# Tuning a nanobody against an LprI family protein

The target is a lysozyme inhibitor LprI family protein from Verrucomicrobiaceae: MSIRPLFFSTLLLAGTIAPSSAQTQQEMNAEAVAAFTKADKELNEVYAKVLDVLDDEAKEKLKRSQRAWVLFRDSEADFRADAEARGGSMWPLVHEGIRASLTQERVKALKQYLIEDKEK

The starting binder is a 113-residue nanobody: EVQLVESGGGVVQPGGSLRLSCVASRITISSHFMAWYRQTPGNQRDWLATITSSGREFYADSVKGRFTVSRDNAKNTVYLQMNSLRPEDTALYYCRDINRGYWGQGTLVTVSS

The two are predicted to dock like this:
């Protein structure tokens, strides 16, 4: 069995130098995805509650509104992320961050239909 | 109007320390990812550090171990503690709201004998 000095040197040097910066960006991107996923989960929960208190006509209007809003959210994030970071390593982080912020704003907006309990 | 305002820049000798602050107004940053960048003339802004909404901290290799990002959500403020400063740390330092795309105006740090 021959000793391969290339194997020892390559493993030690490549593992130490190359992955640290790429690994940091990957971890930040994962944190941004997690933040978006949390906001999206809350949105789906609030959306379901609002649907439960609406009549059939209003339900259909909200469903249409929500579909249009999702398209707006993702298109707006595409546009804003490009303005800041097109082609750069930070683009995914910025993009997910914008999606999370817009989703949190939508959650707040939809909750208004649950907070106002005034009966007529 | 939304503003991010950096402060705490100045002139310091090599090996010295500075603490930068970034105060946000007309926007709440507690659920946002906040970052610090720096820029030298004729170059792009370089990413230095990010603090997430959950409080996780990420650093560029060039500043890891010397710089610390932190936040005080009650004051709507982010900090950058800079230790063991070197002449190559001389730059204009910017705060950034990642989620909304806002930038501050910058604060100048000069590391010079």
């Amino acid at each position: 069995m021959s000793i391969r000095p290339l194997f020892f040197s390559t493993l030690l040097l490549a593992g130490t130098i190359a992955p640290s910066s790429a690994q940091t960006q990957q971890e930040m991107n994962a944190e941004a995805v997690a933040a978006f996923t949390k906001a999206d989960k809350e949105l789906n929960e609030v959306y379901a509650k609002v649907l439960d208190v609406l009549d059939d006509e209003a339900k259909e209007k909200l469903k249409r509104s929500q579909r249009a809003w999702v398209l707006f959210r993702d298109s707006e994030a595409d546009f804003r992320a490009d303005a800041e970071a097109r082609g750069g390593s930070m683009w995914p982080l910025v993009h997910e961050g914008i999606r999370a912020s817009l989703t949190q704003e939508r959650v707040k907006a939809l909750k208004q239909y649950l907070i106002e309990d005034k009966e007529k | 109007e939304v503003q991010l305002v950096e402060s705490g820049g100045g002139v310091v000798q090599p090996g010295g320390s500075l603490r930068l602050s970034c105060v946000a107004s007309r926007i709440t940053i507690s659920s946002h990812f906040m970052a610090w960048y720096r820029q030298t003339p004729g170059n792009q802004r370089d990413w230095l550090a990010t603090i997430t909404s959950s409080g996780r901290e990420f650093y560029a290799d060039s500043v890891k171990g010397r710089f610390t990002v932190s936040r005080d959500n009650a004051k709507n403020t982010v900090y950058l503690q800079m230790n063991s400063l070197r002449p190559e740390d001389t730059a204009l330092y910017y705060c950034r709201d990642i989620n909304r795309g806002y930038w501050g105006q910058g604060t100048l740090v000069t590391v010079s004998s």

All structures and binding changes here are computed, not measured. Residues are numbered sequentially, not by an antibody scheme.

The nanobody lies across the target's helices. Its CDR2 loop, including Arg56 and Phe58, covers target Thr24, Glu27, Met28 and Glu31, while framework Trp47 rests on target Met28 and Met90. CDR1 reaches target Leu93 and Gln104, and CDR3 forms salt bridges with target Glu84 and Glu105. This design is the first running best.

## 1. Phe58→Leu

Binder Phe58 lies against target Thr24, Glu27, Met28 and Glu31. It would seem that Phe58→Leu leaves predicted affinity far lower. No reliable binding pose emerges, perhaps because leucine cannot cover the surface the ring spans.

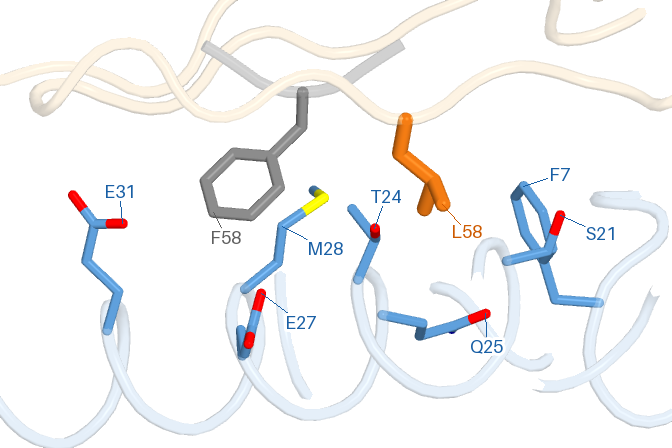
Phe58→Leu near target Thr24, Glu27, Met28 and Glu31, with the old side chain gray, the new one orange and target residues blue. In every panel, a dashed line is a polar contact in that particular model; some don't hold up in repeat predictions, and the text doesn't count them.

## 2. Phe33→Tyr

Binder Phe33 touches target Glu31, Ala32, Ala35 and Leu93. Compared with the running best, the binder carrying Phe33→Tyr shows a large predicted loss of affinity. Its placement becomes uncertain, suggesting that this largely nonpolar patch accommodates a hydroxyl poorly.

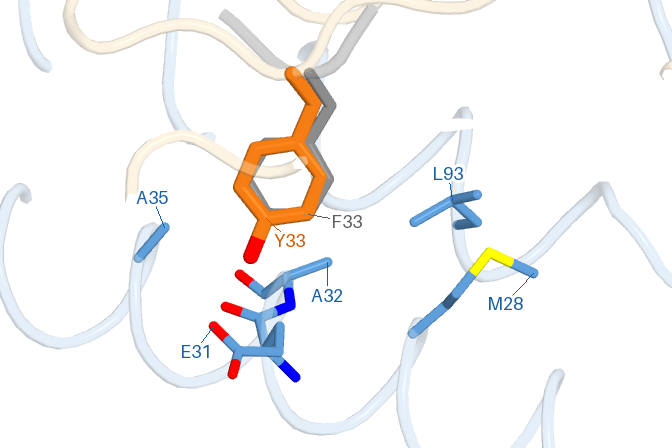
Phe33→Tyr beside target Glu31, Ala32, Ala35 and Leu93.

## 3. Ile98→Val

Binder Ile98 rests on target Val94. The computed verdict on Ile98→Val is detrimental. Valine still reaches Val94 but, being a carbon smaller, probably buries less hydrophobic surface.

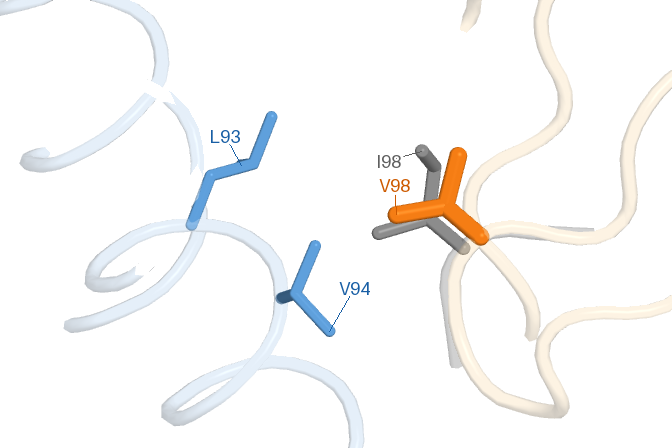
Ile98→Val with target Leu93 and Val94.

## 4. Gly101→Lys

The binder is altered by Gly101→Lys, where glycine grazes target Glu84. Its predicted grip is thereby loosened. Lysine only brushes target Ala83, though binder Asn99 gains a hydrogen bond to target Ser101. The new charge finds no partner, and glycine's flexibility may be missed.

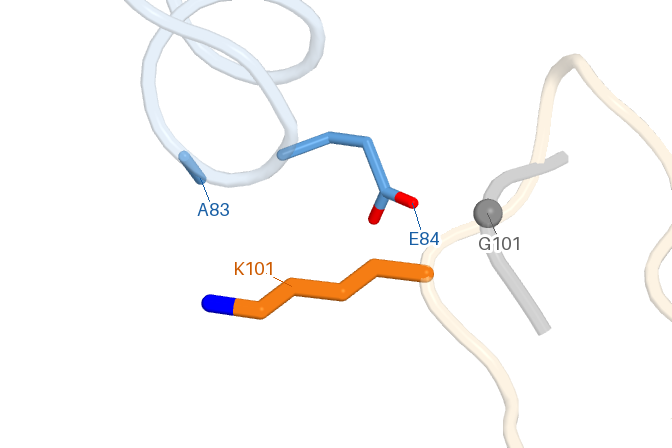
Gly101→Lys near target Ala83 and Glu84.

## 5. Phe33→Tyr + Asn99→Ser

Binder Phe33 sits among target Glu31, Ala32, Ala35 and Leu93, while binder Asn99 hydrogen-bonds to the backbone of target Gly97. Variant Phe33→Tyr + Asn99→Ser is predicted to be strongly affinity-lowering. It has no dependable pose, but neither does the tyrosine variant alone, so serine's effect is unknown.

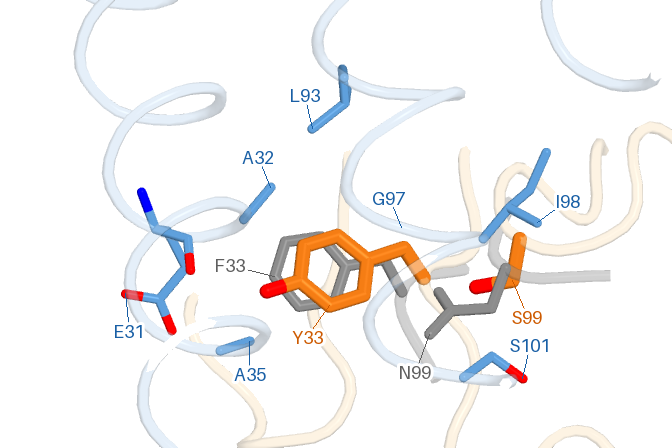
Phe33→Tyr + Asn99→Ser with target Glu31, Ala35, Leu93 and Gly97.

## 6. Ser31→Asn + Arg56→Tyr

Binder Ser31 hydrogen-bonds to target Gln104, and binder Arg56 forms salt bridges with target Glu27 and Glu31. Together, these mutations appear to leave modelled affinity lower. Asparagine merely skims Gln104, and tyrosine touches Glu31 without the charge pairing. Either loss could be responsible.

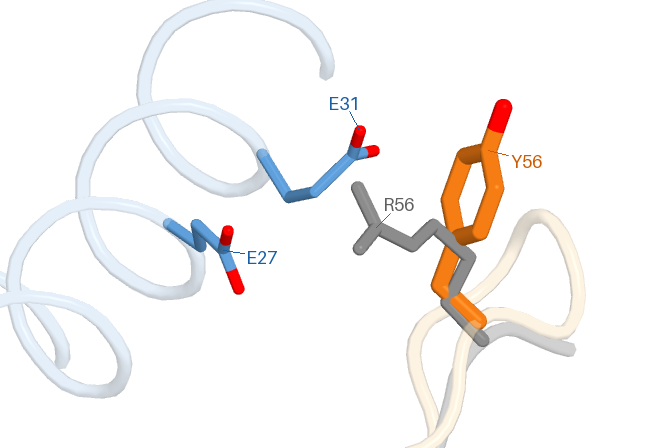
Arg56→Tyr beside target Glu27 and Glu31.

## 7. Ser31→Leu

Here binder Ser31, the hydrogen-bond partner of target Gln104, changes alone. Against the running best, Ser31→Leu shows a predicted gain in affinity and is carried forward. Leucine lies against Gln104, although binder Trp47 loses contact with target Met90. Packing may be worth more here than a hydrogen bond that competes with water.

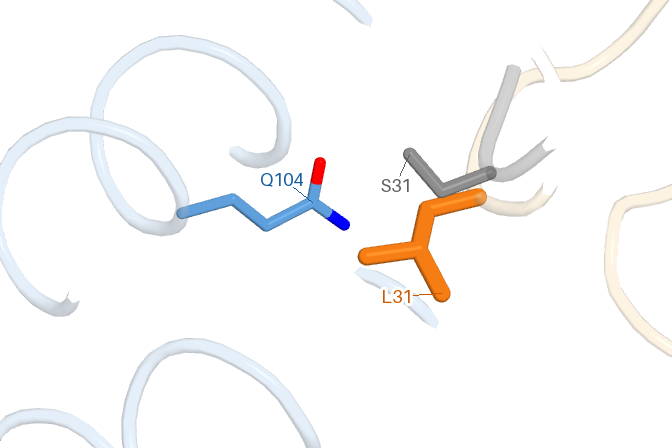
Ser31→Leu next to target Gln104.

## 8. Phe58→Arg + Tyr59→Arg

Binder Phe58 covers the target helix from Thr24 to Glu31, and its neighbor Tyr59 just reaches target Thr24. The computed verdict on two arginines here is severely detrimental. No convincing pose remains. Losing the Phe58 ring is a plausible cause, despite the nearby acids, but this pair does not isolate it.

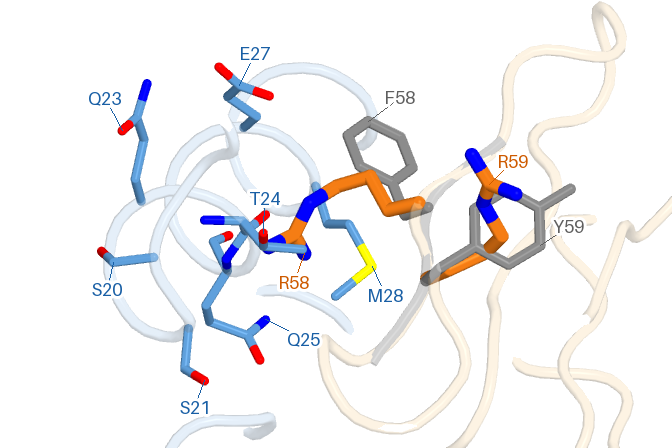
Phe58→Arg + Tyr59→Arg laid onto the earlier design's pose, near target Thr24, Glu27 and Met28.

## 9. Ile98→Val

In the running best, binder Ile98 now touches target Leu93 as well as Val94. Ile98→Val loosens the binder's predicted grip. This time valine keeps no lasting target contact, again suggesting that isoleucine's reach matters.

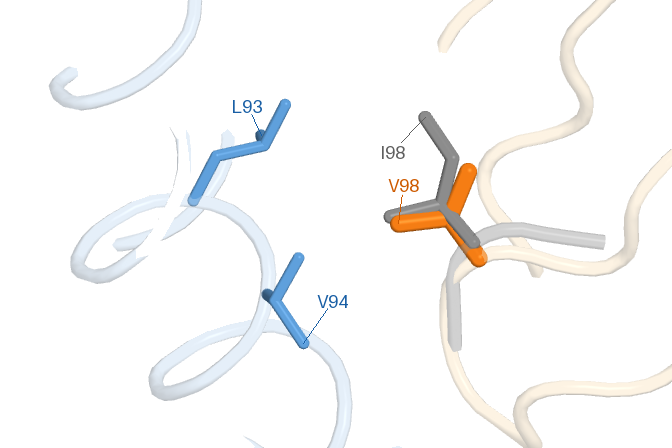
Ile98→Val beside target Leu93 and Val94.

## 10. Leu31→Phe

Binder Leu31 leans on target Gln104. Variant Leu31→Phe is predicted to be sharply affinity-lowering. The ring finds no stable contact, while binder Trp47 loses target Thr24 and binder Ile98 loses target Leu93. The extra bulk may shift how the nanobody sits.

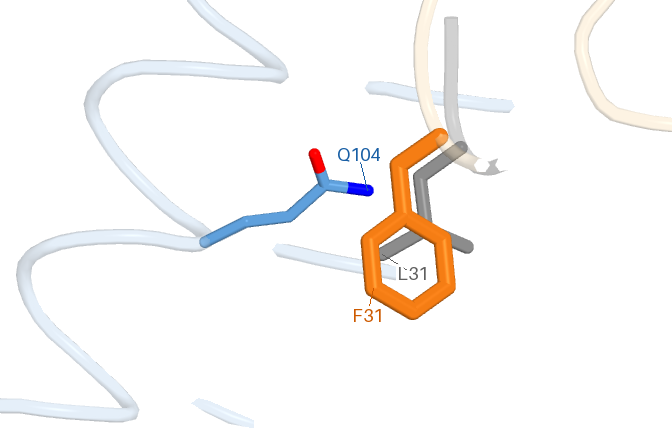
Leu31→Phe with target Gln104.

## 11. Phe58→Trp + Arg100→Lys

Binder Phe58 lies over the helix around target Met28, while binder Arg100 pairs with target Glu105, close to the like-charged target Arg80. It would seem that these mutations leave computed affinity much lower. The pose becomes unreliable. Tryptophan may be too large, or lysine a poorer partner for Glu105.

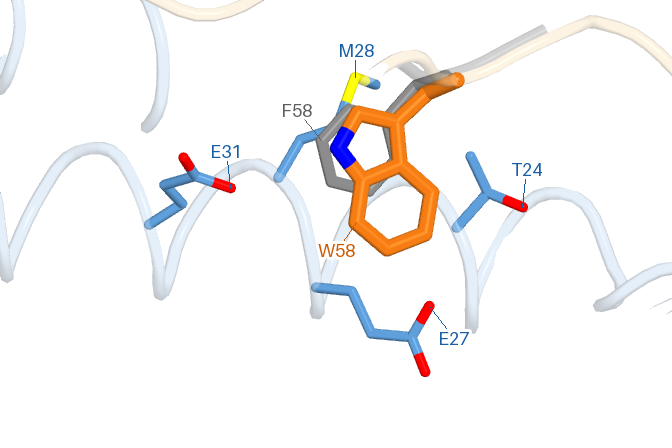
Phe58→Trp near target Thr24, Glu27, Met28 and Glu31.

## 12. Thr50→Ser + Arg56→Ser

Binder Thr50 touches target Met28, and binder Arg56 bridges target Glu27 and Glu31. Relative to the running best, the double serine variant shows a steep predicted loss of affinity. It cannot be placed with confidence. As in trial 6, removing arginine's salt bridges is a likely but unisolated cause.

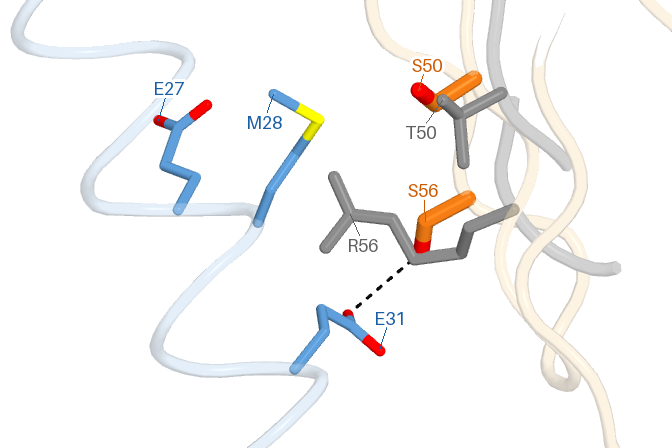
Thr50→Ser + Arg56→Ser with target Glu27, Met28 and Glu31.

## 13. Gly101→Phe

Binder Gly101 makes only glancing contact with target Glu84. The computed verdict on Gly101→Phe is unfavorable. The ring settles against target Ala83 and Glu84, so contacts do not explain the loss. Together with the lysine result, this suggests the loop prefers glycine's flexibility or small size.

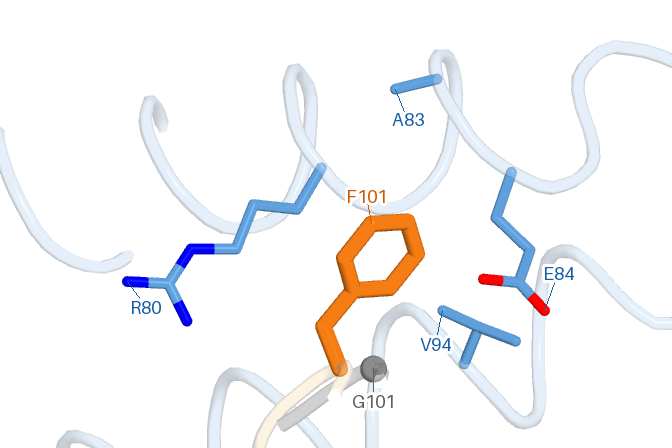
Gly101→Phe among target Arg80, Ala83, Glu84 and Val94.

## 14. Thr50→Gly + Arg96→His

Binder Thr50 contacts target Met28, and binder Arg96 forms a salt bridge with target Glu84. Thr50→Gly + Arg96→His tightens the predicted grip, and both mutations join the running best.

Histidine packs against Glu84 and hydrogen-bonds to it, while glycine makes no persistent contact. Binder Phe33 trades target Glu31, Ala32 and Ala35 for Met28, and binder Trp47 regains target Met90. Glycine may make room for these rings, but neither mutation can take sole credit.

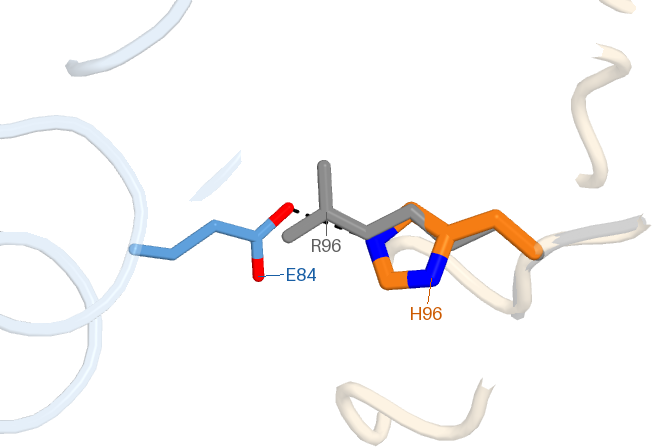
Arg96→His beside target Glu84, with the old binder laid onto the new pose.

## 15. Leu31→Thr + His96→Arg

Binder Leu31 rests on target Gln104, and binder His96 engages target Glu84. Variant Leu31→Thr + His96→Arg is predicted to lower affinity greatly. No trustworthy pose results. Earlier designs dock with Arg96, so the cause may be threonine, or arginine in combination with Gly50.

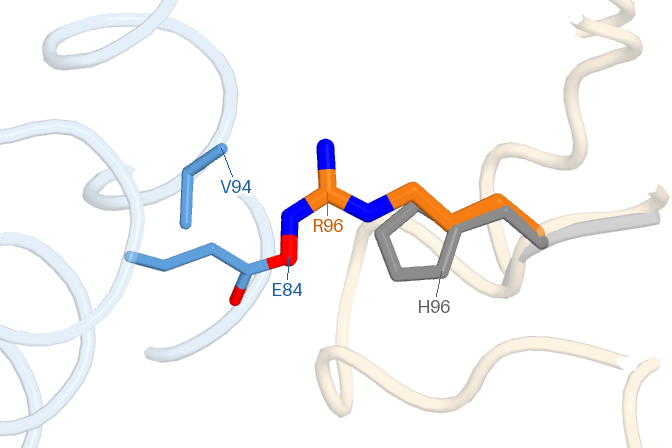
His96→Arg near target Glu84 and Val94.

## 16. Thr52→Ala

Binder Thr52 sits against target Glu31. It would seem that Thr52→Ala leaves predicted affinity higher, and the mutation is kept. Alanine still touches Glu31, binder Ser54 gains a hydrogen bond to it, and binder Arg56 now packs against target Glu27, though binder Trp47 loses target Thr24. The smaller side chain may let CDR2 settle closer.

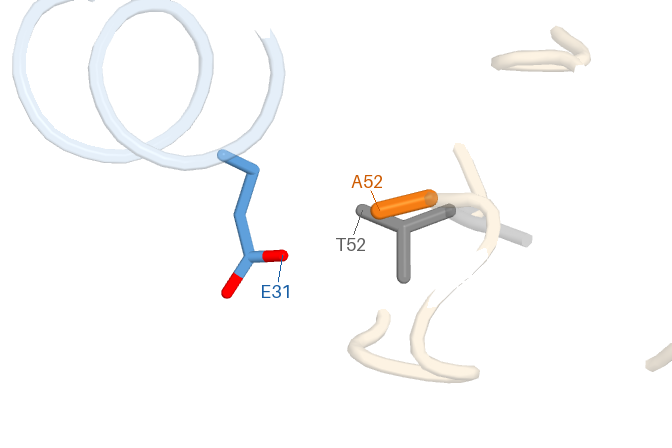
Thr52→Ala next to target Glu31.

## What this target wants

The best design overall carries Ser31→Leu + Thr50→Gly + Thr52→Ala + Arg96→His: EVQLVESGGGVVQPGGSLRLSCVASRITISLHFMAWYRQTPGNQRDWLAGIASSGREFYADSVKGRFTVSRDNAKNTVYLQMNSLRPEDTALYYCHDINRGYWGQGTLVTVSS

Its interface is confidently modelled, and its predicted binding is far better than the starting design's.

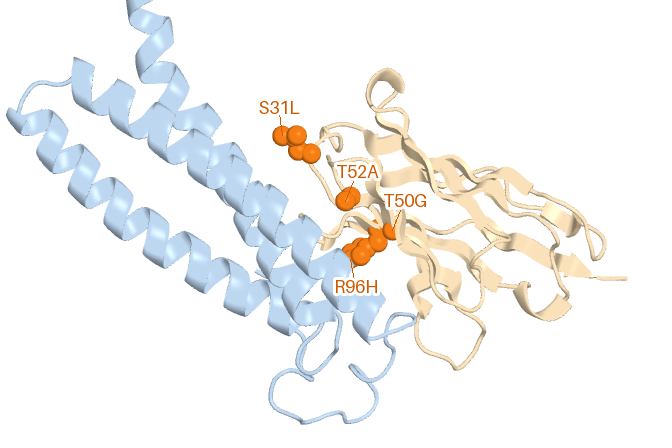
The final complex, with the target pale blue, the binder pale orange and side chains that differ from the start as orange spheres.

The predictions favor an aromatic core of binder Phe33, Trp47 and Phe58 around target Met28, with binder Ile98 covering target Leu93 and Val94. Small residues at binder positions 50 and 52 appear to leave their neighbors room, and leucine at binder position 31 suits target Gln104.

The target's acids are best met by charged or hydrogen-bonding binder side chains: Arg56 for Glu27 and Glu31, Ser54 for Glu31, His96 for Glu84, and Arg100 for Glu105. Binder Asn99 adds hydrogen bonds to target Gly97 and Ser101. The gain from His96 and Gly50 is established only for the pair.

In the binder, the predictions argue against replacing Phe58, adding a hydroxyl to Phe33, shortening Ile98, putting phenylalanine at position 31 or giving Gly101 a large side chain. They also favor keeping the charge of Arg56, although that evidence comes only from paired mutations.